# Single replacements in a nanobody against a RelE/ParE family toxin

The target was a type II toxin-antitoxin system RelE/ParE family toxin from Methylobacterium.

Target sequence: MRLRYTPEAADELERILNGISETSPSGGRRVLARIQAATDRLLDQPRSGPPTDLRPMRRTLARPYLIFYTLTEDEVVVVGIRHGARDPATMPDAPSDAP

Starting nanobody, numbered sequentially along the chain: QVQLQESGGGLVQAGGSLRLSCAASGSVSIILSMGWYRQAPGKEREFVAGITLAGRTKYADSVKGRFTISRDNAKNTVYLQMNSLKPEDTAVYYCAVGPRPSGGKKLSDEDLYDYWGQGTQVTVSS

The predicted pose of the binder on its target:
């Protein structure tokens, strides 16, 4: 399995990490490490993230972020990264209901 | 640790083209920034081009319009397509990668890049 990011997801990852790192370089490194660990787990166990309401999208946790992804025959495709906020409308089963 | 291997250098006539490749391997699966630098004999190393994970690019003024940087994130590989080559482009070209978040640093900032390749020679004959 290979890991790929959509342009939108890559932009979200960069924005998140650079934003944290402006005030906490160690915080940015920790969040990156959690995201790497989560995506490494997906490369080993691609179906480990539960499905969302938006088939075929799945999600996995890299606290405090949720990673939204799809699968192809040979790729794990990250399509979004969102903060796992306390707002139910942004939680895994409906991650993008409001723009 | 990240190991970098450049390829694609060589001798070419002025006006010609070359495509450099640099594959990153090792313990890091996400590389946020990748770039190319060059060093001609007797000169300081200089920025050529950089690219982010999302595909945002920066070019040195001397190569804009002639060189194109790209990356394949699934292979952690960066490319430099060099067109309309001039004798002034003769240098050793180094691949560089920054797996850490930039914290606002520019793609041309050498401090962004933690790992450097050993270089590939590009020679442009007149």
């Amino acid at each position: 399995m290979r890991l790929r990011y959509t342009p939108e997801a890559a932009d979200e990852l960069e924005r998140i990490l650079n934003g944290i790192s402006e005030t906490s370089p160690s915080g940015g490194r920790r969040v990156l490490a959690r995201i790497q660990a989560a995506t490494d787990r997906l490369l080993d166990q691609p179906r480990s993230g539960p499905p969302t309401d938006l088939r075929p999208m799945r999600r996995t946790l890299a606290r405090p972020y949720l990673i939204f992804y799809t699968l192809t025959e040979d790729e794990v495709v990250v399509v979004g990264i969102r903060h796992g906020a306390r707002d139910p409308a942004t939680m895994p089963d409906a991650p993008s209901d409001a723009p | 640790q990240v190991q970098l291997q450049e390829s694609g250098g060589g001798l070419v006539q002025a006006g010609g083209s070359l495509r450099l490749s640099c594959a990153a391997s090792g313990s890091v699966s996400i590389i946020l920034s990748m770039g190319w630098y060059r060093q001609a004999p007797g000169k300081e190393r200089e920025f050529v081009a950089g690219i982010t994970l999302a595909g945002r690019t920066k070019y040195a003024d001397s190569v804009k319009g002639r060189f194109t940087i790209s990356r394949d994130n699934a292979k952690n590989t960066v490319y430099l397509q060099m067109n309309s080559l001039k004798p002034e482009d003769t240098a050793v070209y180094y691949c560089a990668v920054g797996p850490r978040p930039s914290g606002g640093k520019k793609l041309s900032d050498e401090d962004l890049y933690d790992y450097w390749g050993q270089g590939t020679q590009v020679t442009v004959s007149s």

Every structure and every effect on binding described here was computed, and none was measured.

## 1. Position 52

Replacing T with S at position 52, in CDR2, was predicted to be harmless. Both side chains carry a hydroxyl, and both hydrogen-bonded to target E14, so the threonine methyl seemed dispensable. With nothing gained, the starting nanobody remained the reference, the design on which each replacement was made and judged.

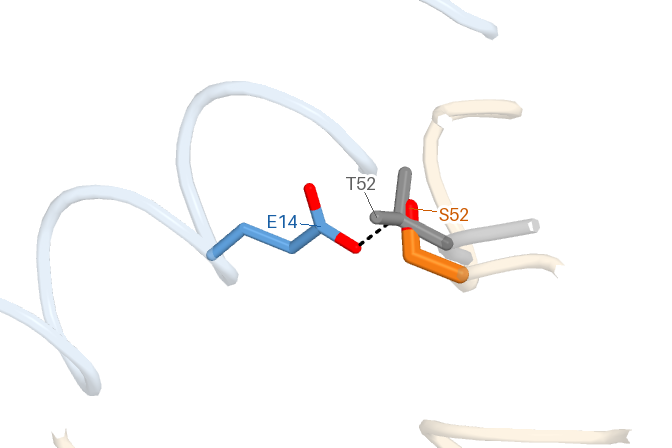
T (gray) to S (orange) at position 52, with target E14 (blue). The close-ups each come from a single predicted structure, whose polar contacts are dashed; some don't hold up in repeat predictions, and the text doesn't count them.

## 2. Position 30

I to Y at position 30, in CDR1, was expected to hurt. The isoleucine had rested against target L32 and Q36. The tyrosine design could not be placed reliably, so its contacts offered no explanation, although the large ring may have been hard to accommodate.

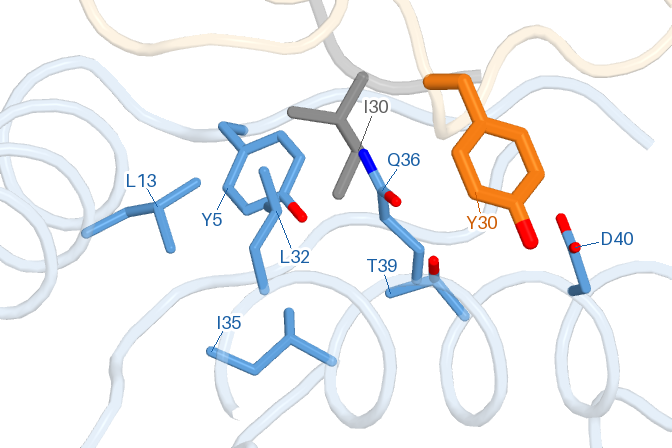
I to Y at position 30, with target residues including L32 and Q36.

## 3. Position 101

In CDR3, P to R at position 101 was predicted to be very harmful. Proline had lain against target L17 and G28, whereas the arginine design had no trustworthy binding geometry. Glycine leaves a helix backbone exposed, and that surface probably suited a compact ring better than a long, charged chain.

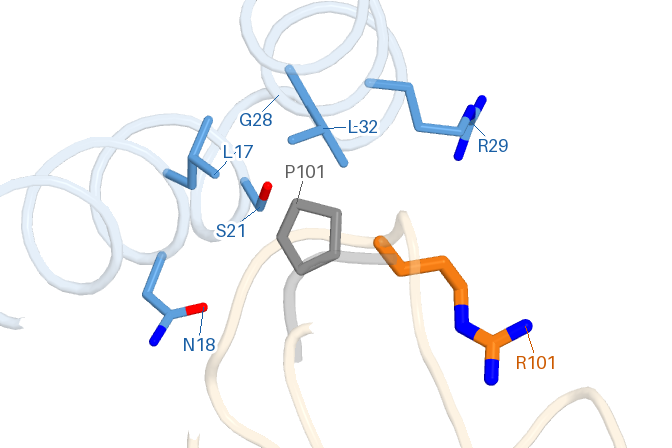
P to R at position 101, overlaid on the earlier pose, with target residues including L17 and G28.

## 4. Position 30

I to H at position 30 was expected to make little difference. Histidine kept the contact with target Q36, gave up target L32 and hydrogen-bonded to target D40. The nanobody shifted: its L32 left target L17, and its L53 traded packing against target E14 for Y5. Gains and losses apparently balanced, and the reference stood.

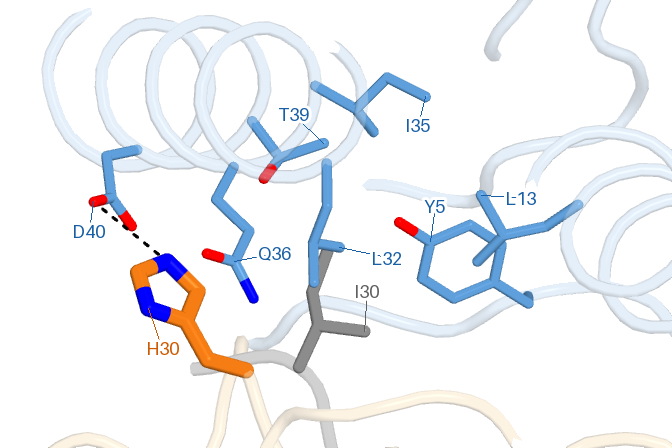
I to H at position 30, with target residues including Q36 and D40.

## 5. Position 102

S to Y at position 102, in CDR3, was predicted to be helpful. Tyrosine preserved serine's backbone and side-chain hydrogen bonds to target N18, added one to target E14, and packed against both residues. Binder G103 gained a backbone hydrogen bond to N18, binder T52 packed against E14, and binder L53 exchanged its E14 contacts for target L13. Broader coverage of the helix plausibly explained the gain. This design became the reference.

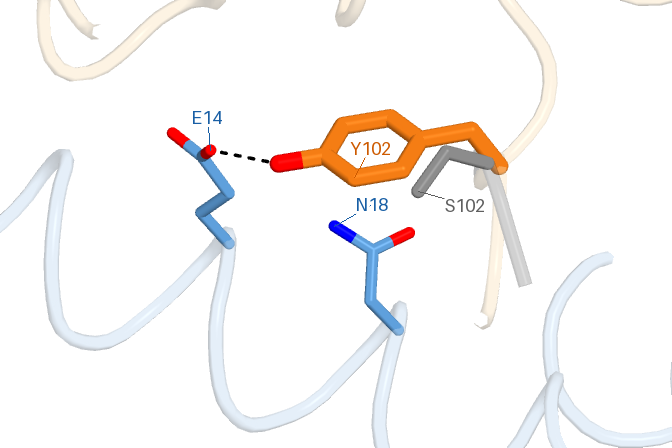
S to Y at position 102, with target E14 and N18.

## 6. Position 54

Replacing A with G at position 54, in CDR2, was expected to hurt. The backbone hydrogen bond to target E14 survived, but packing against target A10 and D11 disappeared with the methyl group. Neighboring contacts also rearranged, and binder Y102 lost its bond to E14. Lost packing and a looser loop may both have contributed.

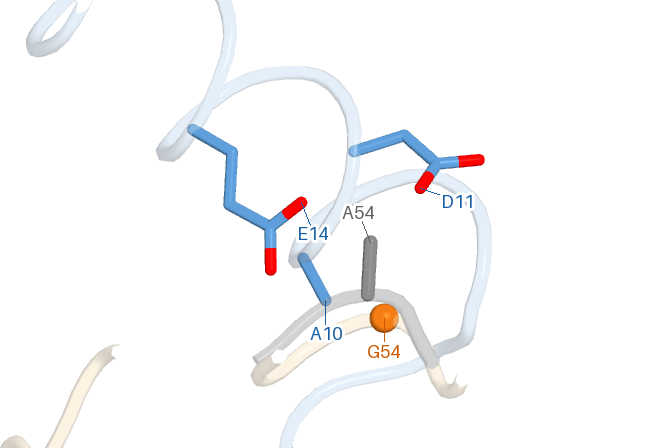
A to G at position 54, with target A10, D11 and E14.

## 7. Position 28

V to S at position 28, in CDR1, was predicted to be harmful. Valine had only grazed target Q36, while serine hydrogen-bonded to target D40. Among other changes, however, binder S27 lost its backbone bond to Q36. A new hydrogen bond competes with water, and this one perhaps failed to repay the disturbance to the loop.

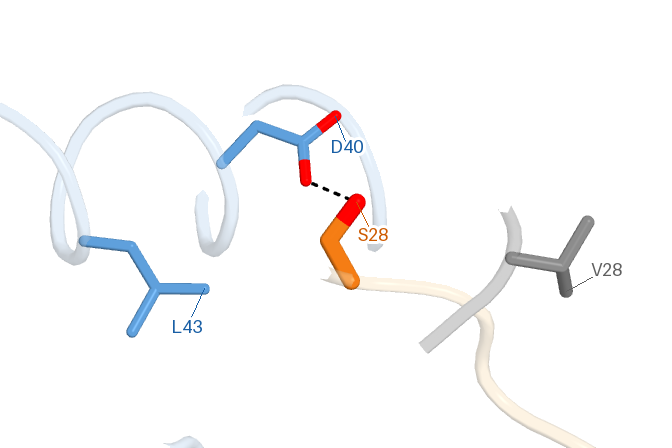
V to S at position 28, with the old binder overlaid on the new pose beside target D40 and L43.

## 8. Position 103

The design with G to H at position 103, in CDR3, was expected to hurt binding. Histidine touched target S21 but lost glycine's backbone hydrogen bond to target N18, and binder R100 lost contact with target R29. Glycine may have permitted a loop shape that a side chain disfavored.

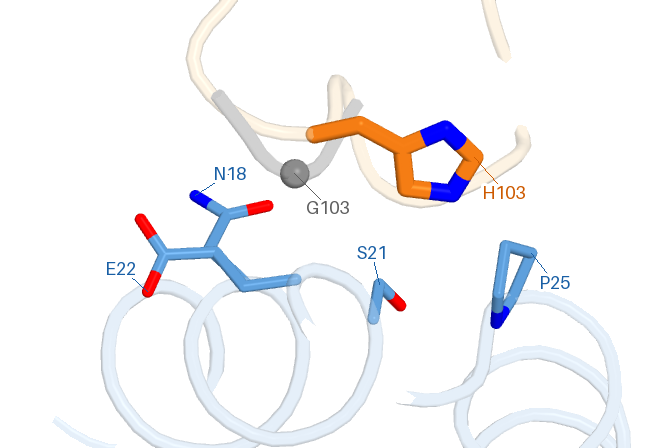
G to H at position 103, with target N18, S21, E22 and P25.

## 9. Position 100

R to E at position 100, in CDR3, was expected to help. Arginine had held a positive charge against target R29, and glutamate kept the packing without that repulsion, a likely source of the benefit. Binder I30 also gained contact with target L13, and binder L32 with target E14 and L32, while binder L53 and A54 left target A10. The reference now carried E100 and Y102.

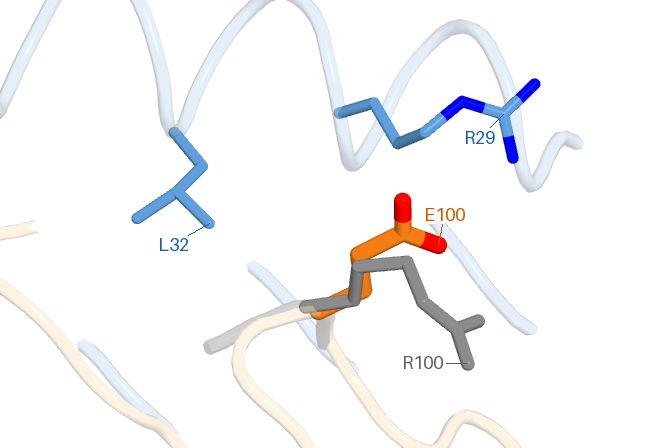
R to E at position 100, with target R29 and L32.

## 10. Position 52

Made on the updated reference, T to S at position 52 was predicted to be helpful. Serine kept the hydrogen bond to target E14 without threonine's packing, and binder Y102 lost its side-chain hydrogen bonds to target E14 and N18. These losses did not explain the gain, but the contrast with design 1 suggested that a replacement's value depended on the surrounding sequence. S52 joined the reference.

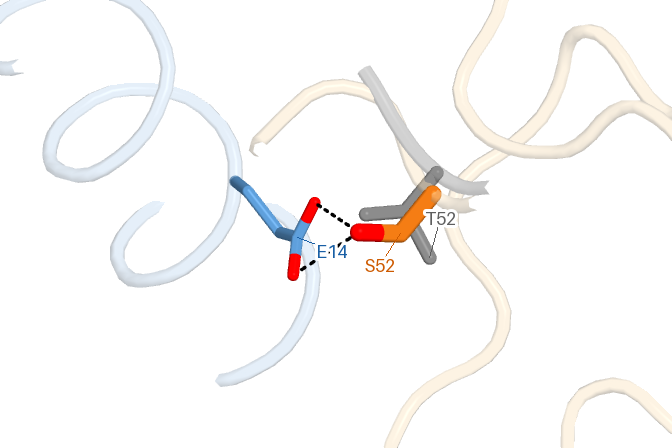
T to S at position 52, with target E14.

## 11. Position 30

I to V at position 30 was predicted to be harmless. Valine still touched target Y5, L13 and L32 but no longer reached I35 or Q36, and binder positions 29 and 30 lost their backbone bonds to Q36. The remaining hydrophobic contacts seemed sufficient. The reference kept isoleucine.

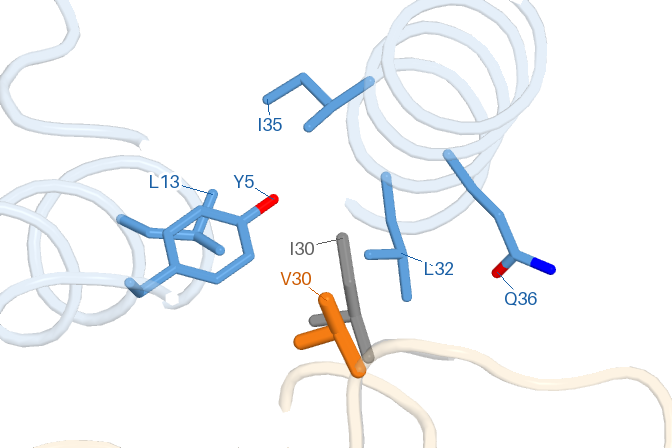
I to V at position 30, with target Y5, L13, L32, I35 and Q36.

## 12. Position 100

E to Q at position 100 was expected neither to help nor to hurt. Neutral glutamine lay against target R29 just as glutamate had. This suggested that design 9 owed more to removing arginine than to adding a negative charge. Glutamate stayed.

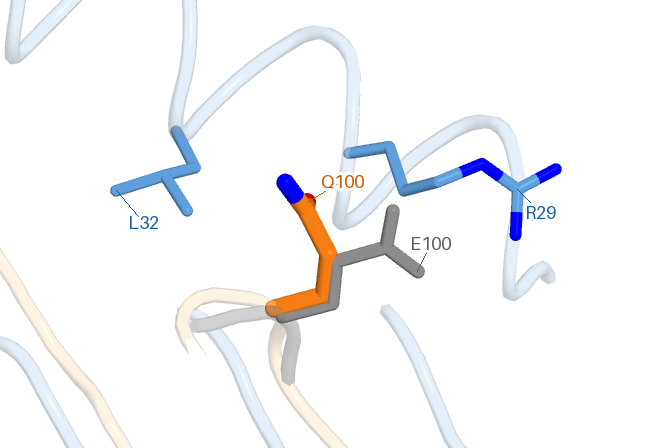
E to Q at position 100, with target R29 and L32.

## 13. Position 104

Replacing G with S at position 104, in CDR3, was predicted to be neutral. Glycine had scarcely met target E22, whereas serine made backbone and side-chain hydrogen bonds to it. These may have been worth little more than the bonds to water they displaced, and the replacement was not kept.

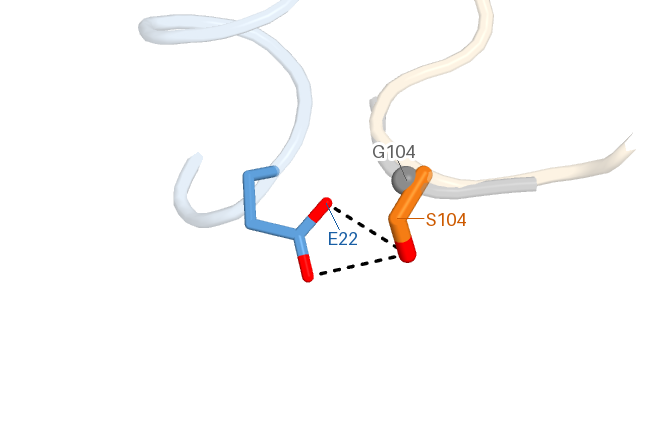
G to S at position 104, with target E22.

## 14. Position 103

G to Q at position 103 was expected to hurt badly. Glutamine contacted target S21 and E22, but the backbone bond to target N18 vanished, as did binder P101's packing against N18. As with histidine, new side-chain contacts apparently could not compensate for unsettling the backbone.

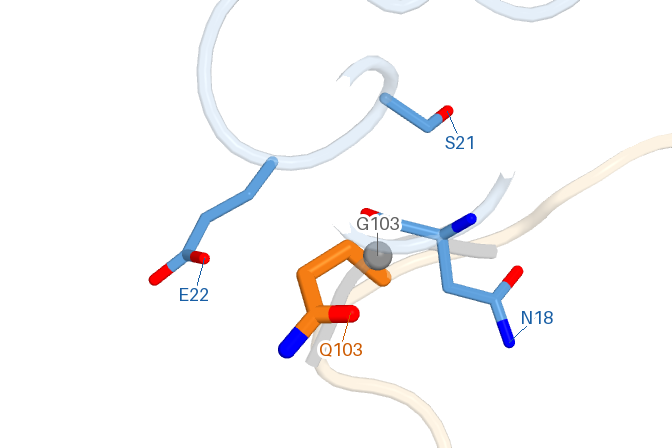
G to Q at position 103, with target N18, S21 and E22.

## 15. Position 56

In CDR2, R to H at position 56 was predicted to be harmless. Arginine had formed salt bridges with target D11 and E14, which histidine merely brushed. The bridges therefore seemed to add little, as is common for charge pairs exposed to water. The reference retained arginine.

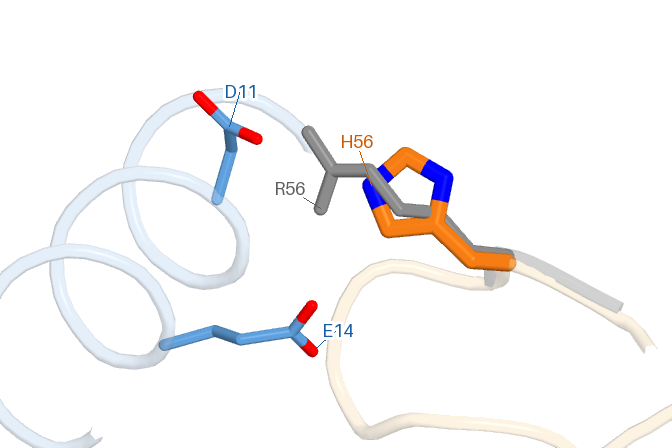
R to H at position 56, with target D11 and E14.

## 16. Position 102

Reverting Y to S at position 102 was predicted to be harmful. Serine hydrogen-bonded to target N18 through both backbone and side chain, but the ring's packing was gone, along with binder G103's bond to N18. Since tyrosine's own side-chain bonds had already disappeared in design 10, its value probably lay in packing and in positioning the loop.

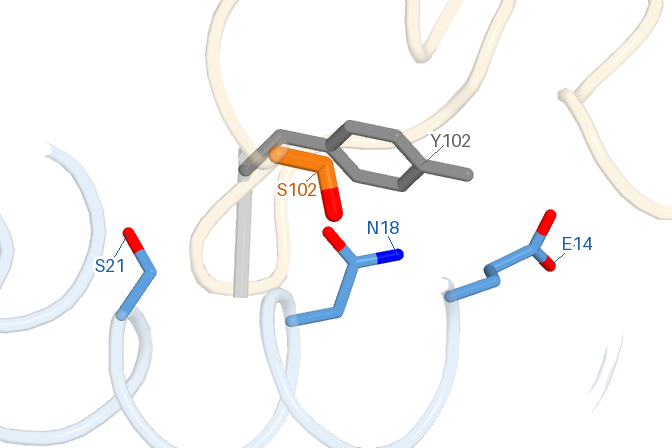
Y to S at position 102, with target E14, N18 and S21.

## 17. Position 101

P to I at position 101 was expected to hurt severely. Proline had nestled among target L17, N18, S21 and G28, and no dependable pose emerged with isoleucine. Hydrophobicity alone seemed unable to substitute for proline's shape or backbone constraint.

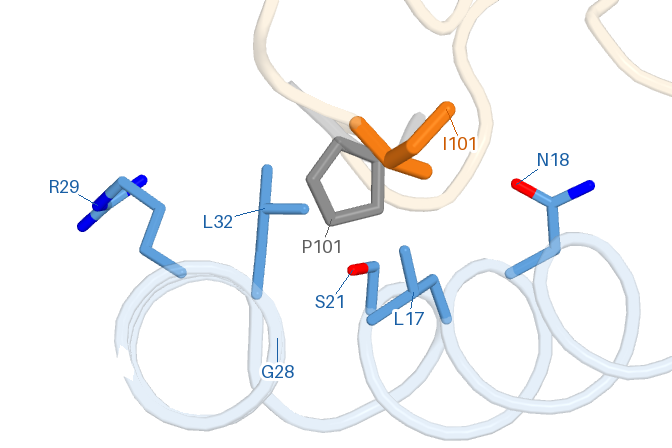
P to I at position 101, with target residues including L17, N18, S21 and G28.

## 18. Position 101

P to S at position 101 was predicted to be strongly harmful. Of proline's contacts, serine retained only a faint touch on target S21, and both CDR1 and CDR2 lost some of theirs. Small size was evidently insufficient too, which suggested that the rigid ring both filled this site and organized the loop.

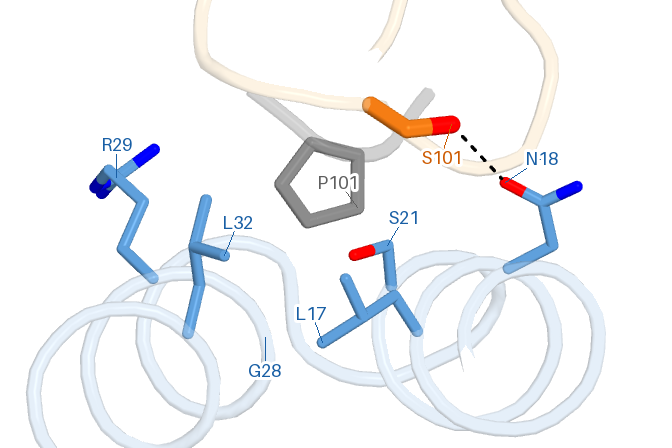
P to S at position 101, with target residues including L17, N18, S21 and G28.

## 19. Position 52

Replacing S with N at position 52 was expected to hurt greatly. Asparagine pressed against target E14 without hydrogen-bonding to it. Although binder Y102 regained a bond to E14, that glutamate lost its packing with binder L32, its backbone bond from binder A54 and its salt bridge with binder R56. The larger amide probably disrupted a network that accommodated either serine or threonine.

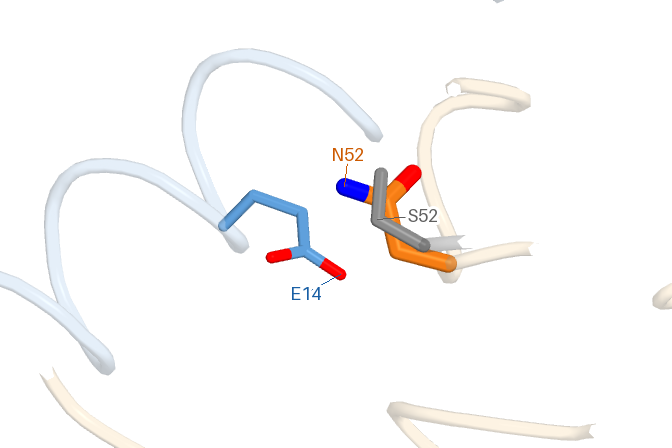
S to N at position 52, with target E14.

## The resulting design and what this target favored

The best overall was design 10, which combined T to S at position 52, R to E at position 100 and S to Y at position 102. It was predicted to be far better than the starting nanobody, and its interface was modelled with confidence.

Final sequence: QVQLQESGGGLVQAGGSLRLSCAASGSVSIILSMGWYRQAPGKEREFVAGISLAGRTKYADSVKGRFTISRDNAKNTVYLQMNSLKPEDTAVYYCAVGPEPYGGKKLSDEDLYDYWGQGTQVTVSS

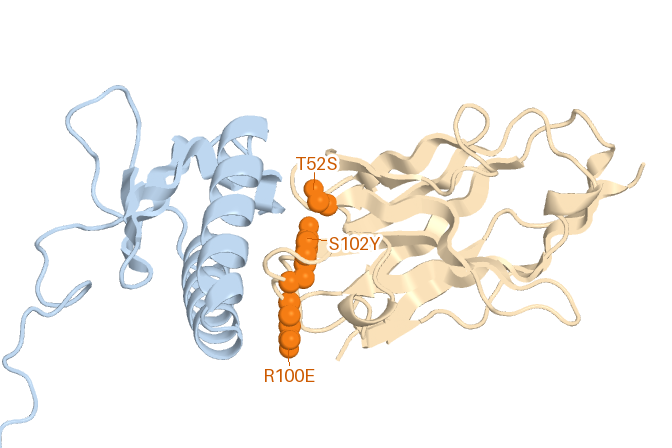
The final complex, with the target in pale blue, the binder in pale orange and the side chains that differ from the start as orange spheres.

The predictions favored a CDR3 fitted closely around target L17, N18 and S21, with a rigid proline at binder position 101, a tyrosine ring at 102 and a glycine at 103 whose backbone could reach N18. At position 100, facing target R29, they preferred glutamate or glutamine to arginine.

In CDR2 they favored a small hydroxyl side chain at position 52 to bond with target E14, preferably serine in the improved background, and alanine over glycine at 54. In CDR1, position 30 covered a largely hydrophobic patch and accepted isoleucine, valine or histidine, while position 28 did better with valine than with serine.

The predictions argued against replacing binder P101 or G103, putting a positive charge beside target R29, or using asparagine at 52 or tyrosine at 30. Extra hydrogen bonds at 104 and salt bridges at 56 counted for little, which suggested that close fit and loop shape mattered more on this surface than accumulating polar contacts.